Tuning a minibinder against a bacterial peroxiredoxin

The binder covers a patch of a bacterial peroxiredoxin formed by helices and adjoining loops. This surface mixes small side chains and nonpolar groups with lysines and acidic residues.

Target sequence: MSEKLSIVLFSGTVDKLMAASVLASGAAAMQKEVTIFATFYGLFALRKGDWKQNRRVSKDFEEYGAQFLQAMEAKKAPSWLETLQTAIDIGNVKVKACGLTMDLLSIKLEDLEPIVSEIVGVAHFIEEASDGQIIFL

Starting binder, a helical protein of 91 residues: NEAAELIRILRRLARRLERQHIDSYYIRERIAQSILLGLSGARAVLRHEAEDAENGSISEEERRRRREERRKRIRAIRKLIREIEETFDEQ

The predicted pose of the binder on its target:
């Protein structure tokens, strides 16, 4: 049986989005089943096209945010979205949107990047995640 | 078999990674993770092909859908392999 990794993506900053993408890709490479549950600012960051303009960095990273972004550019790092899309295409990775947050922010499924495969509630997520590891970002 | 060919290619790239000097730890790890993801994906295609061949209860429509899904995965792995090769060539 493959192990499960469930990622709650709460933050919509580039550093957190990249962390989620790298962890999902790494877990998929280890044959884990990965679910990303996008909620609050994480869901906000998955609106169509937001990745193109997203320069938000976490407050803990503010002092070094510009250096981080410059380093990614210098290394020709793939975007968090490119990394995540590859993991979805090749591995067992699914991205699910929090229905509560969609209602709160008046976001519809068509407003989200195509990588979002399903709308679910928190109870559904908790039930799915019960057999594996949960990471909050 | 196409998935088996991809496995052979990815194993060759893994051996290249072991031998080629790459100064950047980030670049080395990015290549390593991509190779592992590709291997995992290609092995899954082989497993799912065998499972579908054994399963007599799958409808023809579901069988067709699963074949197309595997074809999409194979294409994604080929694209990943090209990206790995390009990354090596830039070093």

All structures and outcomes here are computed predictions, with no affinity measurements behind them. Mutations are always in the binder, and each design is built on and compared with the incumbent, the best so far. The starting design, which faces the target with helices 2 and 3, is the first incumbent.

Q: What do Ile77Phe/Leu80Asn do in helix 3?

A: Predicted affinity falls sharply. Both original residues rest on target Ile90, and Leu80 also meets target Thr86; the mutant cannot be placed reliably. A bulky ring or a polar amide may spoil this nonpolar fit, but their effects cannot be separated.

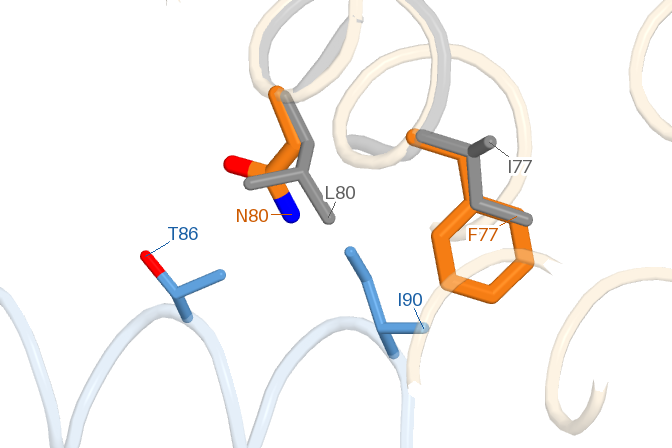
Ile77Phe/Leu80Asn overlaid on the earlier pose, with old side chains gray, new ones orange, and target Thr86 and Ile90 blue. Dashes in these pictures mark polar contacts in a single prediction; the text goes by what most predictions agree on, which may be fewer bonds.

Q: How does Gly41Ala in helix 2 fare?

A: It is far less likely to bind, by the model. Glycine only grazes target Ile90, and with alanine no trustworthy binding mode emerges. There may be no room for even a methyl group.

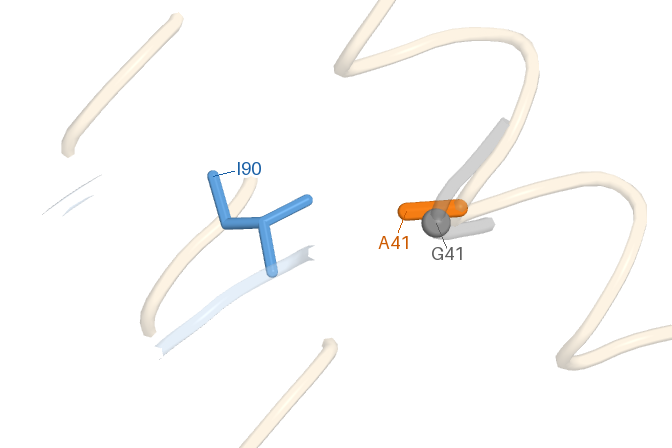
Gly41Ala beside target Ile90.

Q: What follows from Ser34Asn in helix 2?

A: The design outperforms the start in silico and becomes the incumbent. Neither side chain touches the target consistently, and binder Leu80 loses contact with target Thr86, so the contacts do not explain the gain.

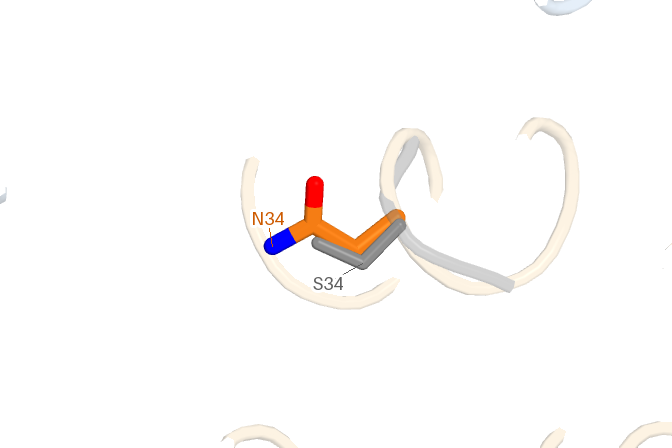
Ser34Asn, with no target residue near enough to draw.

Q: What about Leu80Met in helix 3?

A: Predicted affinity falls, and leucine stays. Methionine still lies against target Ile90, but binder Ala76 no longer does. The longer, more flexible chain may disturb the neighboring fit.

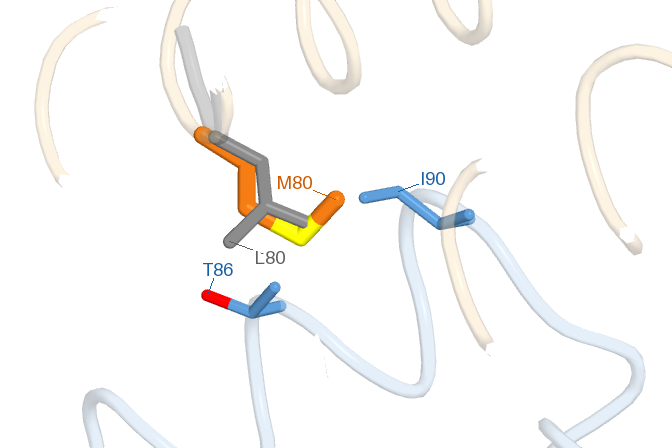
Leu80Met with target Thr86 and Ile90.

Q: What does Ser24Val do in the loop before helix 2?

A: It is predicted to destabilize the complex greatly. Serine's glancing contact with target Lys75 disappears, and binder Tyr26 also loses that lysine. Branched, nonpolar valine may reshape the loop.

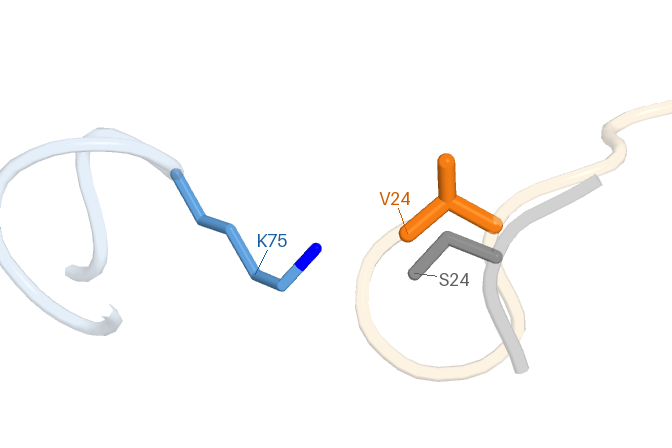
Ser24Val near target Lys75.

Q: How does Leu36Val in helix 2 compare?

A: It underperforms badly in silico. Leucine merely brushes target Ala29, yet the valine design has no dependable docking. Valine branches at its beta carbon, which helices tolerate poorly, so the cause may lie within the binder.

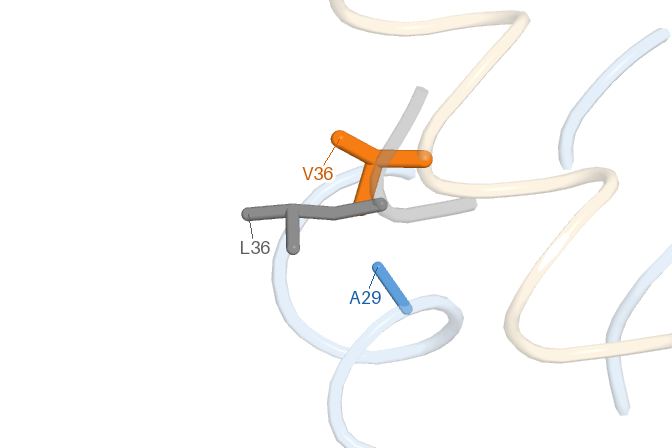
Leu36Val beside target Ala29.

Q: What happens with Arg30Leu in helix 2?

A: A large drop in affinity is expected. Arginine hydrogen bonds to the backbone of target Lys76 and leans on target Pro78. Leucine cannot make that bond, which may be why the binder's placement becomes uncertain.

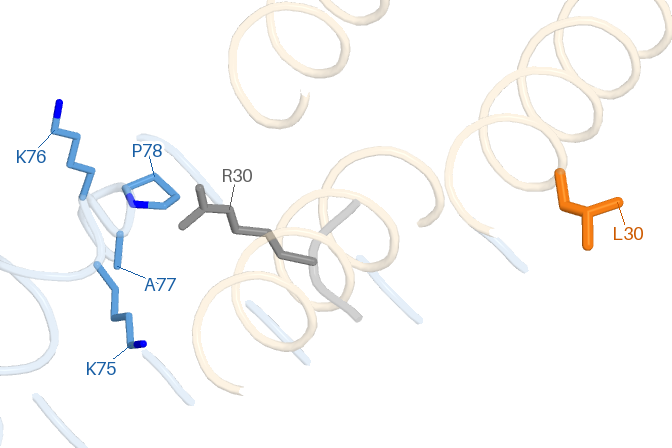
Arg30Leu overlaid on the earlier pose, with target Lys75, Lys76, Ala77 and Pro78.

Q: And Leu37Thr, further along helix 2?

A: Binding becomes much less likely, by the model, and no convincing complex forms. Leucine nestles among target Ala28, Ala29, Thr86 and Ile90. Shorter, more polar threonine probably leaves this largely nonpolar space underfilled.

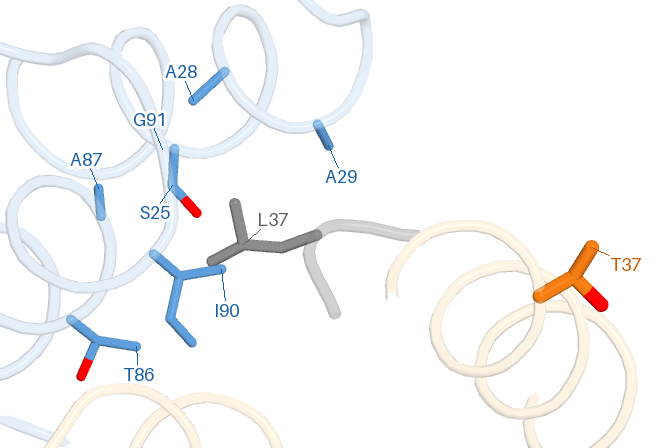
Leu37Thr overlaid on the earlier pose, among target Ala28, Ala29, Thr86 and Ile90.

Q: What comes of Tyr26Gln, early in helix 2?

A: Predicted affinity falls steeply. Tyrosine lies against target Lys75 and Ala77, whereas glutamine only skims the lysine. The ring likely offers a broad face that a slender amide cannot replace.

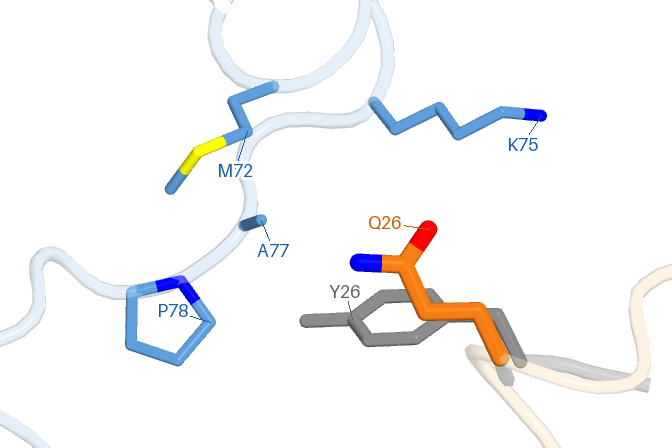
Tyr26Gln with target Met72, Lys75, Ala77 and Pro78.

Q: How do Leu37His/Leu80Ile perform together?

A: They underperform by a wide margin in silico. Both leucines touch target Ile90, and the mutant finds no reliable position. Polar histidine may suit the nonpolar hollow poorly, though neither mutation is tested alone.

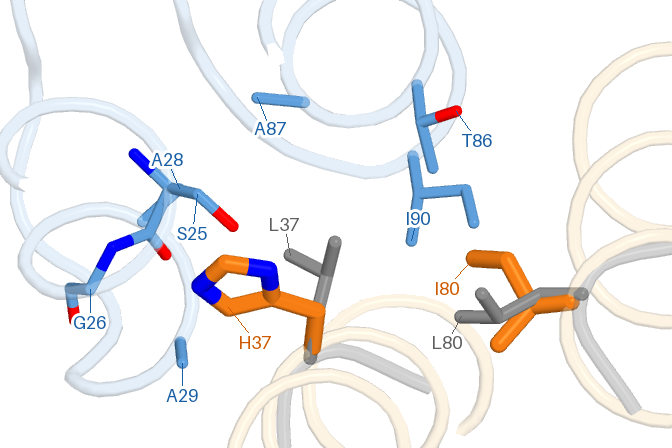
Leu37His/Leu80Ile overlaid on the earlier pose, with target Ala28, Ala29, Thr86 and Ile90.

Q: What do Leu36Ala/Glu83Gln do in helices 2 and 3?

A: Predicted affinity rises, and both join Ser34Asn in the incumbent. Alanine brushes target Ala29 as leucine does, while glutamine lightly touches target Glu82, where glutamate has no lasting contact. Binder Arg30 gains a hydrogen bond to the backbone of target Lys75. Alanine's preference for helices or reduced charge repulsion could help, but neither mutation can be credited alone.

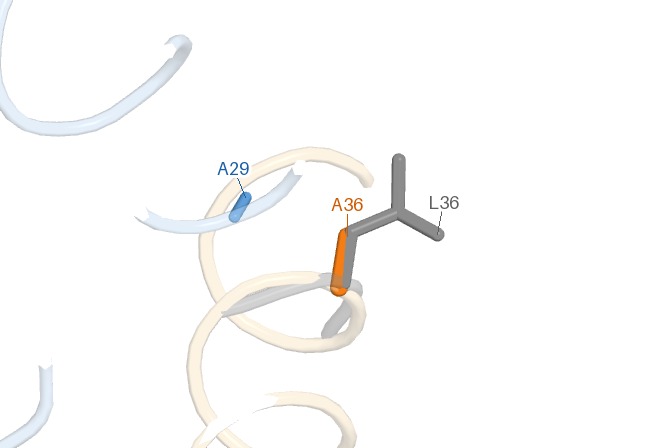
Leu36Ala beside target Ala29.

Q: How does the isomer swap Leu37Ile fare?

A: It is expected to reduce affinity greatly. On the target, isoleucine keeps Ala29 and Ile90 and gains Ala87, but loses Ala28 and Thr86. Binder Gln33 also parts from target Gly26. Shape appears to matter here as well as nonpolar character.

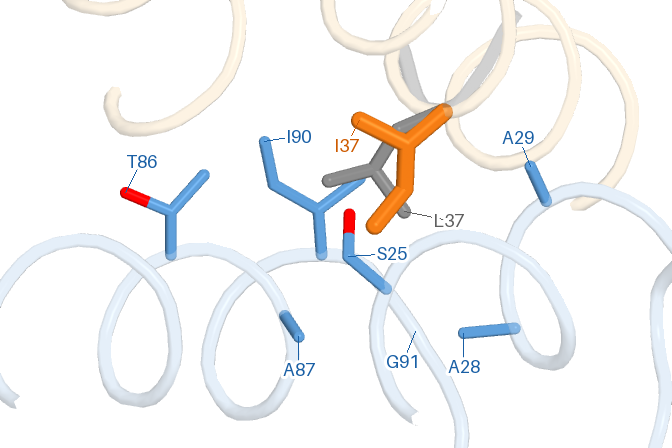
Leu37Ile among target Ala28, Ala29, Thr86, Ala87 and Ile90.

Q: What is the effect of Arg30Glu/Gln33His in helix 2?

A: The pair is predicted to destabilize the complex severely. Glutamate loses arginine's bonds to the backbone of target Lys75 and Lys76 and scarcely reaches target Pro78. Histidine keeps glutamine's hydrogen bond to target Ser25, but loses the backbone bond to target Val22 and the contact with target Gly26. Either mutation could be responsible.

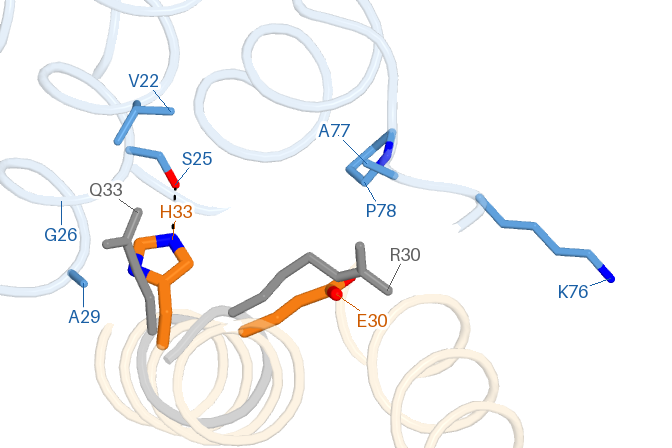
Arg30Glu/Gln33His with target Val22, Ser25, Gly26, Lys76 and Pro78.

Q: What about Glu18Ala/Ser40Ala in helices 1 and 2?

A: Predicted affinity is about level, and the incumbent stays. Position 18 has no persistent target contact either way. Alanine at 40 still meets target Ala29 but lacks serine's hydrogen bond to the backbone of target Ala28, suggesting that this bond adds little.

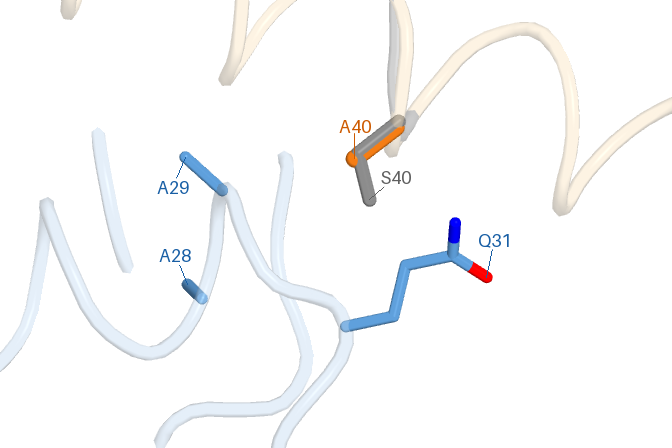
Ser40Ala with target Ala28, Ala29 and Gln31.

Q: How does Arg30Phe compare?

A: It is less likely to bind, by the model. The ring preserves contact with target Pro78 but cannot hydrogen bond to the backbone of target Lys75 and Lys76. Packing alone seems an incomplete substitute.

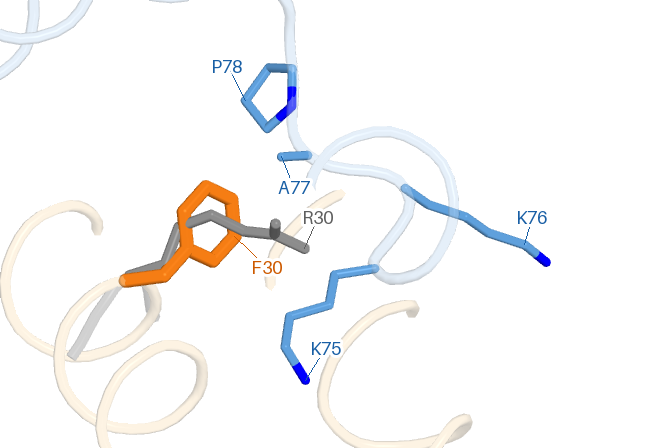
Arg30Phe with target Lys75, Lys76, Ala77 and Pro78.

Q: What follows from Leu80Tyr?

A: The design underperforms in silico. Tyrosine meets target Thr86 and Ile90, as leucine does in the current incumbent, but binder Ala76 loses target Ile90. As with methionine, a longer side chain may nudge helix 3 away.

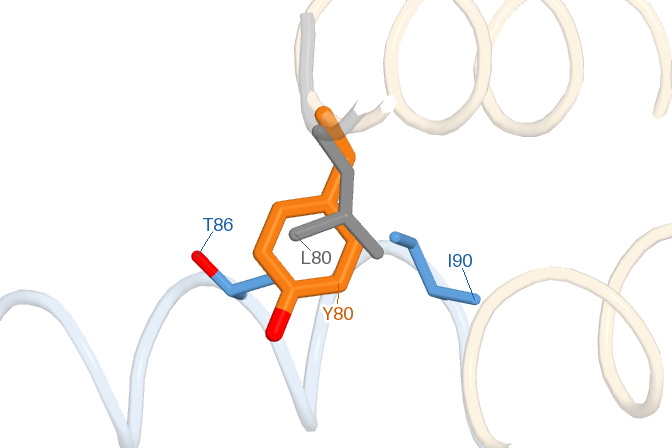
Leu80Tyr with target Thr86 and Ile90.

Q: What do Ala76Glu/Glu90Asp do in helix 3?

A: Predicted affinity falls heavily, and the binding mode is unresolved. In the incumbent, binder Ala76 sits against target Asp89 and Ile90, while binder Glu90 forms a salt bridge with target Lys76. The new glutamate may repel target Asp89, and the shorter aspartate may miss the lysine; the design does not distinguish these causes.

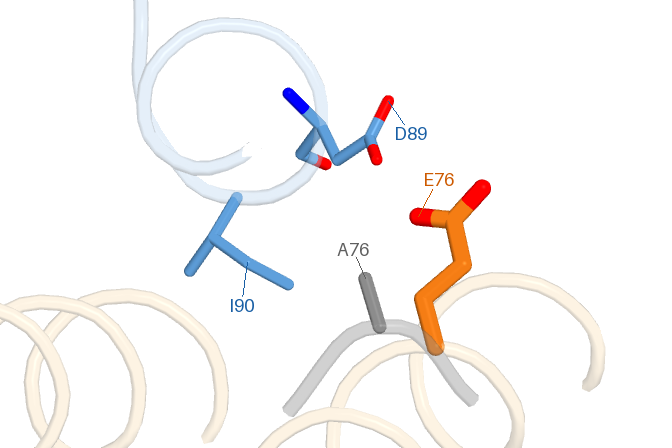
Ala76Glu beside target Asp89 and Ile90.

Q: What happens with Gln33Arg?

A: It is expected to enhance affinity and is carried into the incumbent. Arginine gives up the hydrogen bond to the backbone of target Val22, keeps the one to target Ser25, and lies along target Val22, Ser25 and Gly26. Broader packing by its long chain plausibly outweighs the lost bond.

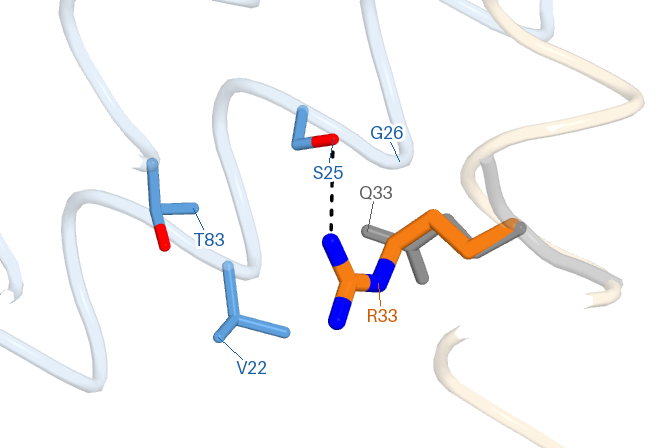
Gln33Arg with target Val22, Ser25, Gly26 and Thr83.

Q: How do Ser24Tyr/Ser40His perform?

A: They are predicted to destabilize the complex. Tyrosine, like serine, only grazes target Lys75. Histidine meets target Gln31 in place of target Ala28 and Ala29. Binder Tyr26 also loses target Met72, and binder Arg30 loses its bonds to the target backbone. Added bulk at either site may shift helix 2.

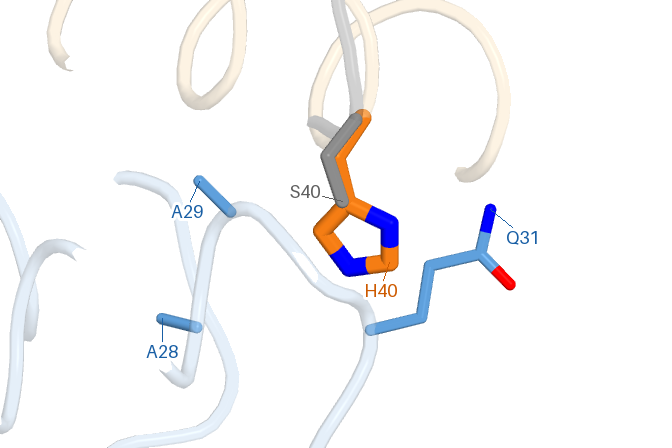
Ser40His with target Ala28, Ala29 and Gln31.

The best design overall carries Gln33Arg/Ser34Asn/Leu36Ala/Glu83Gln. It far outperforms the start in silico, and its interface is predicted with confidence.

Final sequence: NEAAELIRILRRLARRLERQHIDSYYIRERIARNIALGLSGARAVLRHEAEDAENGSISEEERRRRREERRKRIRAIRKLIRQIEETFDEQ

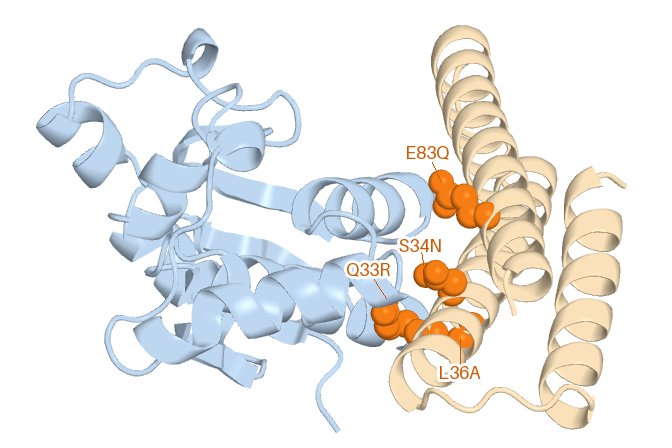
The final complex, with the target pale blue, the binder pale orange, and side chains that differ from the start as orange spheres.

The predictions favor a closely fitted nonpolar center. Binder Leu37 fills the space among target Ala28, Ala29, Thr86 and Ile90, while binder Arg73, Ala76, Ile77 and Leu80 gather around that same isoleucine. Leucine is preferred to every alternative tried at 37 and 80, and glycine to alanine at nearby 41.

Beyond this center, they favor an aromatic Tyr26 against target Met72, Lys75 and Ala77, and arginines that both pack and donate hydrogen bonds: Arg30 at the target loop from Lys75 to Pro78, and Arg33 around target Ser25. In the final model, binder Gln83 hydrogen bonds to target Glu82 and binder Glu90 pairs with target Lys76, though neither is tested alone. Binder Asn34 is favored for reasons the contacts do not show, and Ala36 together with Gln83.

On the binder, the predictions argue against beta-branched residues at 24, 36 and 37, longer side chains at 80, and losing the ring at 26 or the hydrogen bond donor at 30. More tentatively, since the evidence comes from paired mutations, they favor keeping 40 small and 76 small and uncharged.